Scientist: The target is an acetyltransferase of the isoleucine patch superfamily, from Bacillota.

Target sequence: MKRILRYIIALFSIGTYKSVYNSIKLFPDVFYKLPVRIFGKSLFKYNKSSQIIIKDRLYIGSHITELSNKKTRVIIRGNSYLIIDGRVDIGPGVNIIVNDNAKLYIGDKTYIAADSKIYSSKSIHIGNNCALSWGLNIIDSDFHILSYCDREHEMTSPIYIEDNVWIGCNVTILKGVRIGDGAVIGAGSVVTRDIPSNCVAVGNPAKVVHENIKWVL

Starting minibinder: SRFVDDLPEEHRRDLAPLRRGWVRGAYRRAQRVAASGGPGAEEAGATLFEQHLHIWDFFEQQIAWELLQ

Folding the sequences together gives this model.
């Protein structure tokens, strides 16, 4: 009896309420599948002019880890797109912002571990079956205009992470980078240029150190 | 780290009677819908049963998170 009471108390959590509320609000025809699943005090906020597509399920703040217990924030601003093309799991302490007129796409079976930051100001694409470790910075903007050599450089440029990519912890991925299918990025790297498919790249700036590799979850 | 699908066995055992009751009720409701006659009644019953399983899965995941954090 006392154990059952604990389970009942858990069911009436704010995460349960937020999951049901947002699933009904965004996906009334299939709300019973709970396509939006929010855990703890994590936040999912979206502007009415945004477009949110979830093909299966989005888990917000769902990983249980000793590395972080912070709430996750997913903020979708005006005239923007969030596309979840299957099941995606977002761990604790993650901050995701899709700015006005920007896009974020995340493919099926991809997860984002604790304390990562994703800031889309133009377009960020993350493919299927990606393993995104903790503490990442994925940012497609400089946030300010930089000029040198009598040139003004673009402030934003799309990021494209293909399928089956493994990104080690504490990696930074900068604007305009494409990471090829099946690549592995070593922990602590700063990726400033494209990384070919099926290789391992490490360092700051990241450089290819192994080719023709395979990795397994 | 642990994903919310990994409810520890001691808690799974505690919930087993409730899950059995939930599934039994879902099966009975699904059978009534399937037996209602007309085109698609069997598919509607099967769909209703699947819907109840989604709801139970969600309950377990919320419980797992709340107890294991």

All structures and changes in binding here come from prediction rather than measurement.

Scientist: For the first step, summarise what F3E/H11R/F58W does to binding.

Colleague: Predicted binding is greatly reduced. In the starting design, our template, Phe3 lies against a target patch including Tyr59 and Asp89, His11 hydrogen-bonds to target Tyr7, and Phe58 nestles among target Thr16, Ser19, Val20, Leu34 and Arg37. The variant has no reliable placement, and no single mutation can be blamed.

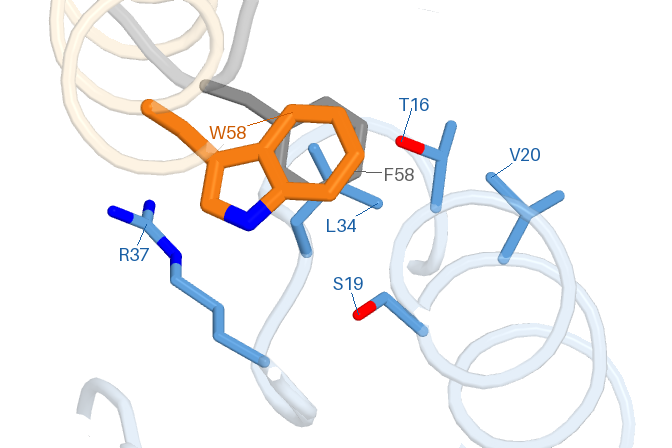
F58W beside target Thr16, Ser19, Val20, Leu34 and Arg37, with the old side chain gray, the new orange and the target's residues blue. Throughout, dashed lines are the polar contacts of just the one model drawn; the text counts only contacts that most of the models share.

Scientist: What verdict would you give D14L?

Colleague: Neutral; predicted binding is flat. In the binder's first helix, Asp14 forms a salt bridge with target Arg3 and a hydrogen bond with Tyr7. Leucine merely touches Arg3, but binder Glu10 takes over the salt bridge, perhaps compensating. The template stays.

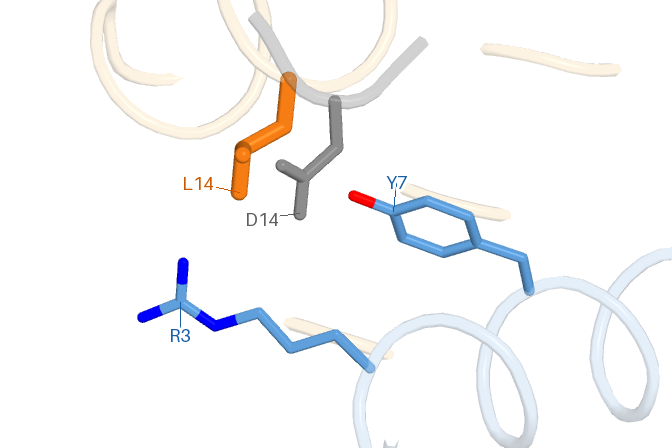
D14L beside target Arg3 and Tyr7.

Scientist: Give me a call on Q51W: keep, cut or indifferent?

Colleague: Cut; predicted binding worsens sharply. Gln51, in the binder's second helix, rests against target Tyr32. With tryptophan, the complex cannot be modelled confidently. Its rigid double ring may not fit there.

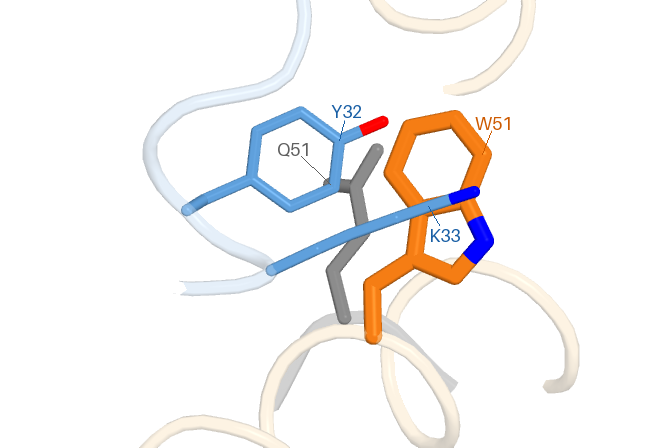
Q51W beside target Tyr32 and Lys33.

Scientist: Does F58W/A64T/E66D improve on the template?

Colleague: No, predicted binding declines steeply. Besides replacing binder Phe58, this alters Ala64, which only grazes target Ile64, and shortens Glu66, which touches target Ala10. No dependable arrangement emerges. Both variants containing Trp58 fare badly, suggesting crowding, though neither isolates it.

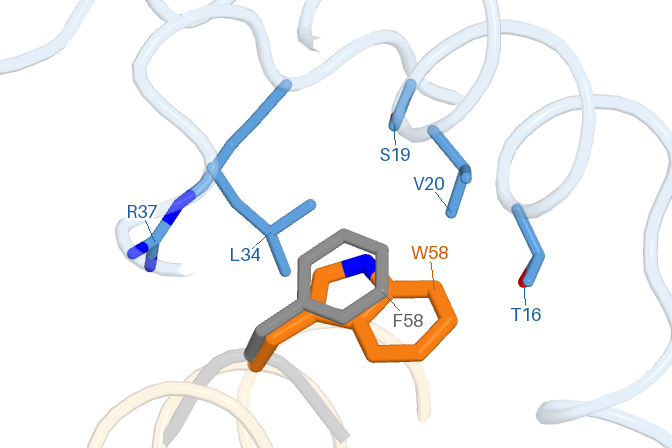
F58W beside target Thr16, Ser19, Val20, Leu34 and Arg37.

Scientist: What happens if we go with Q62M?

Colleague: Predicted binding improves, and this becomes the template. Binder Gln62 hydrogen-bonds to target Thr16 and the Ile38 backbone while touching Phe39. Methionine gives up those bonds and fits against Gly15, Thr16 and Phe39. A flexible, nonpolar chain may fill this spot without the cost of stripping water from an amide. Binder Arg2 also gains a salt bridge to target Asp89 and a hydrogen bond to Ser62.

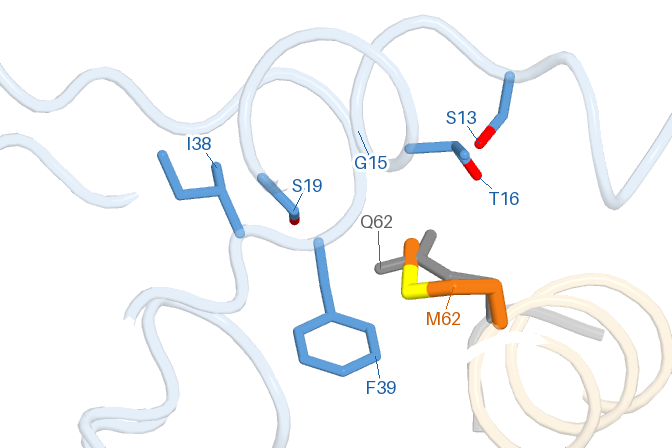
Q62M among target Ser13, Gly15, Thr16, Ser19, Ile38 and Phe39.

Scientist: Is Q61E expected to increase affinity?

Colleague: No; little change is expected. Binder Gln61 hydrogen-bonds to target Arg37 and Tyr59. Glutamate retains the Tyr59 bond and forms salt bridges with Arg37 and Arg57. The charges match, but binder Asp57 already pairs with both arginines, so another acid may add little. The template stays.

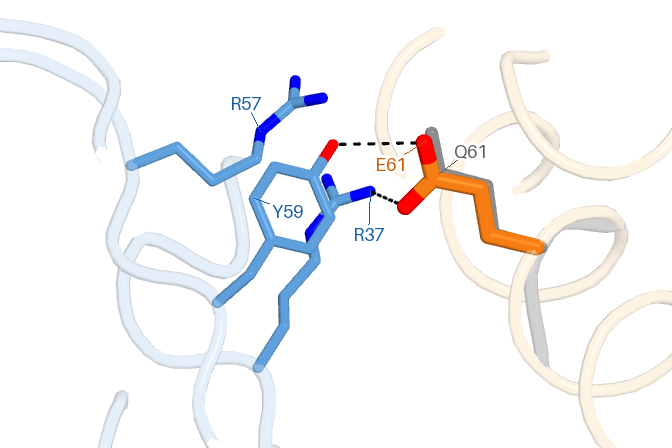
Q61E beside target Arg37, Arg57 and Tyr59.

Scientist: Summarise the binding consequence of G25A/R29A/Q61E.

Colleague: Essentially unaltered binding is predicted. Binder positions 25 and 29, in the first helix, have no lasting target contact before or after, and Glu61 makes the same salt bridges. None is carried forward from this step.

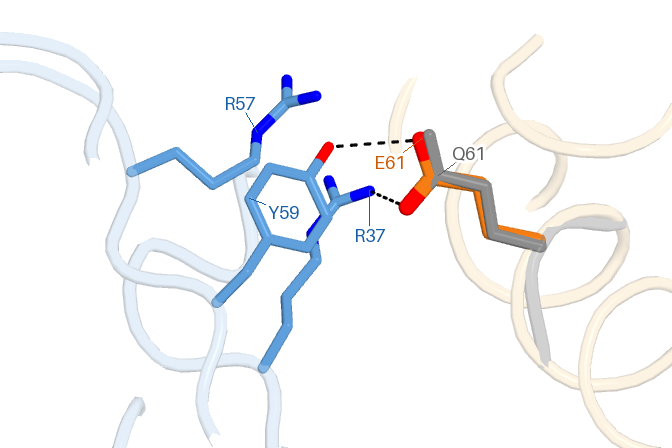
Q61E beside target Arg37, Arg57 and Tyr59.

Scientist: Your verdict on H11W?

Colleague: Strongly unfavourable; predicted binding goes far down. Binder His11 touches target Arg3 and Tyr7, hydrogen-bonding to the latter. Tryptophan retains only Arg3, and binder Asp14 also stops packing against Tyr7. The larger ring seems to disrupt the fit around that tyrosine.

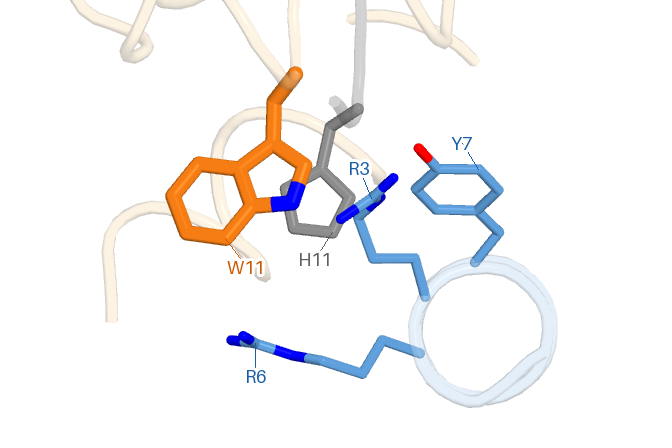
H11W beside target Arg3, Arg6 and Tyr7.

Scientist: Keep, cut or indifferent on R2Y/D57E/L68W?

Colleague: Cut; predicted binding worsens. In the binder's opening loop, Tyr2 trades arginine's salt bridge with target Asp89 for a hydrogen bond and packing. Glu57 preserves the bridges to target Arg37 and Arg57. Trp68 leaves target Ile64 for His63, Glu66 and Asn69. Either the lost charge pair or the displaced helix end could matter.

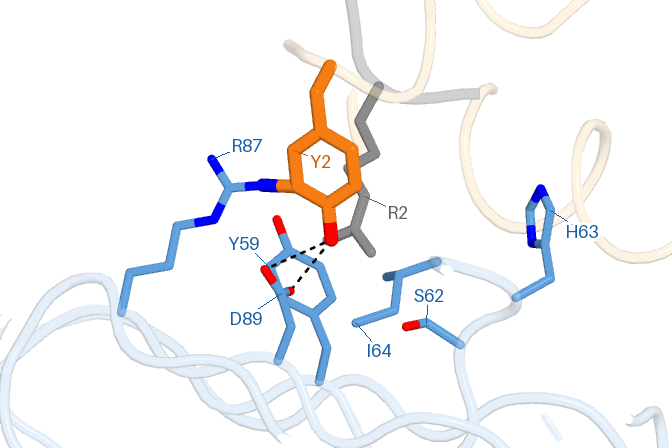
R2Y near target Tyr59, Ser62, His63, Ile64, Arg87 and Asp89.

Scientist: Compared with the template, does F58Y bind better?

Colleague: No, predicted binding falls a long way. The added hydroxyl hydrogen-bonds to target Ser19, but the ring loses Val20, and binder Met62 loses target Thr16. This partly hydrophobic pocket apparently values a snug fit over an extra polar bond.

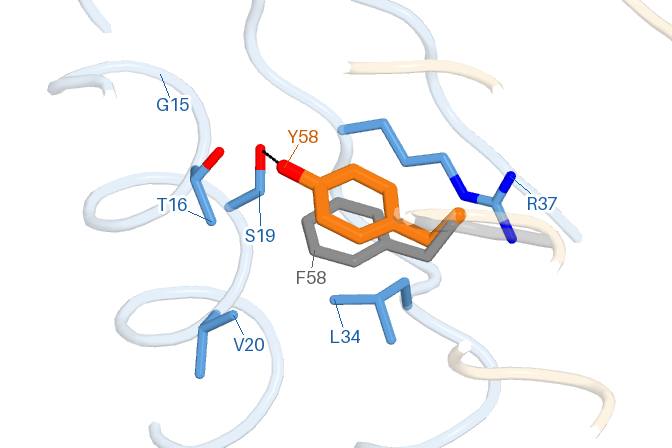
F58Y among target Gly15, Thr16, Ser19, Val20, Leu34 and Arg37.

Scientist: What happens with R2K/L67D/L68V?

Colleague: Predicted binding gets much weaker. In the template, Arg2 pairs with target Asp89, Leu67 covers target Tyr7 and Leu68 meets target Ile64. The variant's position is too uncertain to assign contacts. Putting a charge where leucine covers an aromatic ring is a plausible cause, but the mutations aren't separated.

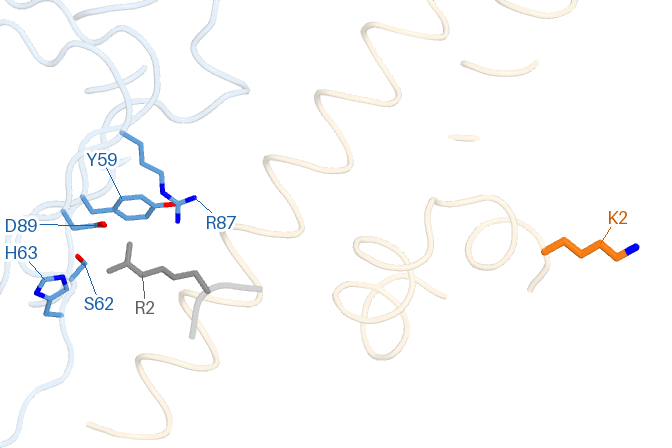
R2K, laid onto the earlier design's pose, near target Tyr59, Ser62, His63, Arg87 and Asp89.

Scientist: Should we expect higher affinity from T47R?

Colleague: No; about the same is expected. Neither threonine nor arginine at this second-helix position holds a contact with the target. A few contacts elsewhere lapse, including binder Glu66 with target Ser13, at little apparent cost. The template stays.

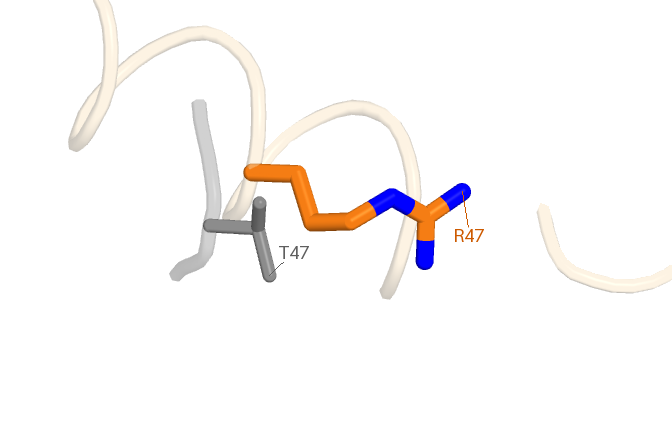
T47R, with no target residue close enough to draw.

Scientist: Summarise the effect of R29A alone.

Colleague: Predicted binding is unaltered. Binder position 29 doesn't engage the target with either side chain, which fits its tolerance of alanine. We retain Arg29.

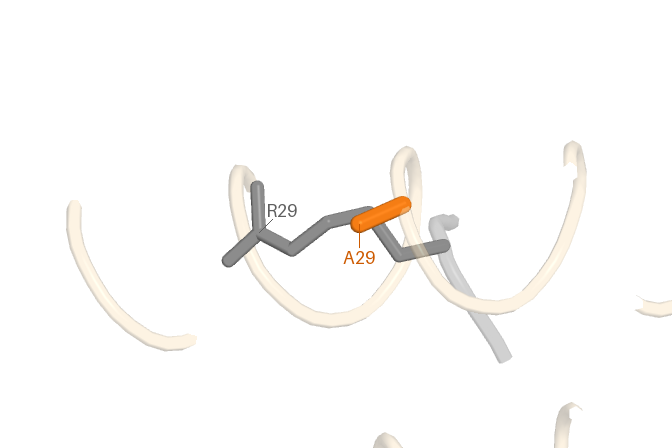
R29A, with no target residue close enough to draw.

Scientist: What verdict does P17R/G25A/Q61E get?

Colleague: Favourable; predicted binding goes up, and all three enter the template. Glu61 again bridges to target Arg37 and Arg57, while binder positions 17 and 25 make no steady target contact, old or new. Elsewhere, binder Leu18 now meets target Tyr7, and Glu10 meets target Arg3. Replacing proline and glycine may steady the first helix. G25A and Q61E were neutral alongside R29A, which hints at a role for P17R, but no variant isolates it.

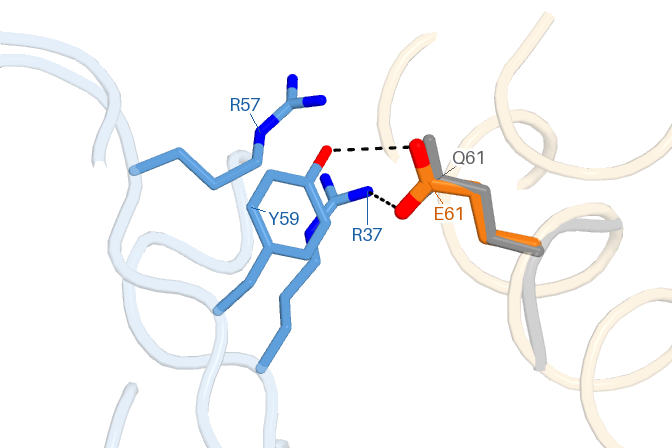
Q61E beside target Arg37, Arg57 and Tyr59.

Scientist: What's your call on F58Y in this template?

Colleague: Cut; predicted binding worsens. Tyrosine again bonds to target Ser19, now losing both Thr16 and Val20. Binder Asp57 loses its salt bridges, and Glu61 loses target Arg57. Accommodating the hydroxyl seems to disturb the neighbouring charge pairs.

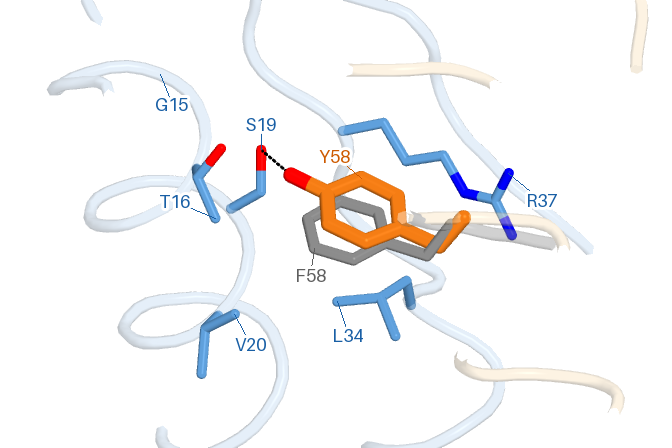
F58Y among target Gly15, Thr16, Ser19, Val20, Leu34 and Arg37.

Scientist: Does Q51R/F59M/M62R improve on the template?

Colleague: No, predicted binding is on a par. Binder Arg51 still touches target Tyr32, and Met59 replaces phenylalanine against target Leu11. Arg62 lies along target Leu11, Thr16 and Phe39 and restores glutamine's hydrogen bonds to Thr16 and the Ile38 backbone. Its long chain may pack much as methionine does, although gains and losses could be cancelling. The template stays.

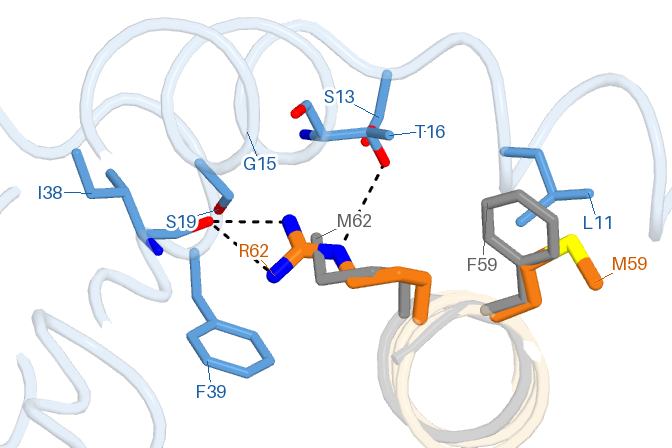
M62R and F59M among target Leu11, Ser13, Gly15, Thr16, Ser19, Ile38 and Phe39.

Scientist: What happens if we go with L68M?

Colleague: Very little; predicted binding is roughly unchanged. Near the binder's C-terminus, methionine touches target Ile64 just as leucine does, so either moderately sized hydrophobic chain seems adequate. Leu68 stays.

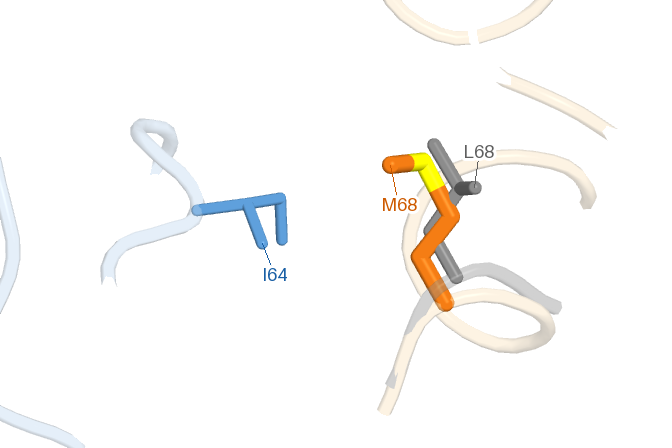
L68M beside target Ile64.

Scientist: Which design is best overall?

Colleague: The one carrying P17R/G25A/Q61E/Q62M, predicted to bind far better than the start, with a confidently modelled interface.

Final sequence: SRFVDDLPEEHRRDLARLRRGWVRAAYRRAQRVAASGGPGAEEAGATLFEQHLHIWDFFEEMIAWELLQ

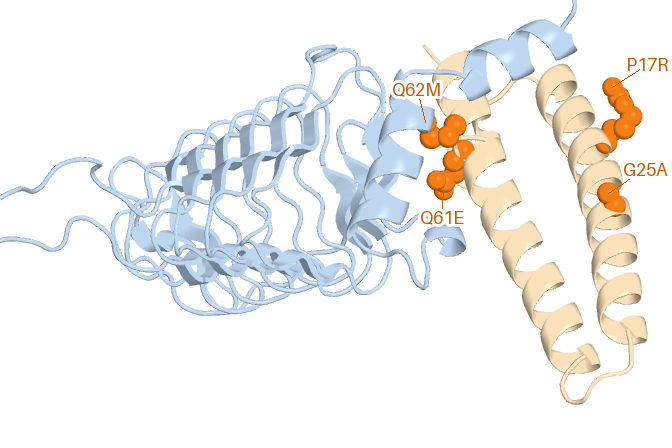
The final complex, with the target pale blue, the binder pale orange and side chains that differ from the start as orange spheres.

Scientist: So what does this target want from a binder?

Colleague: The predictions favour a closely fitting second helix, with phenylalanine at 58 against target Val20 and Leu34, and a long, flexible chain such as methionine at 62 beside target Thr16 and Phe39. Binder Trp65 also covers Phe39, though it was never varied. Acids at 57 and 61 complement target Arg37 and Arg57, although Q61E alone is neutral. Binder His11, Leu18, Ile63 and Leu67 surround target Tyr7, Arg2 pairs with target Asp89, and leucine or methionine at 68 suits target Ile64.

The predictions argue against tyrosine at binder position 58 and tryptophan at 11 or 51. Tryptophan at 58 or 68 and aspartate at 67 are suspect, but appear only in combinations. Positions 29 and 47 tolerate the changes tried, and helix-friendly residues at 17 and 25 may help indirectly.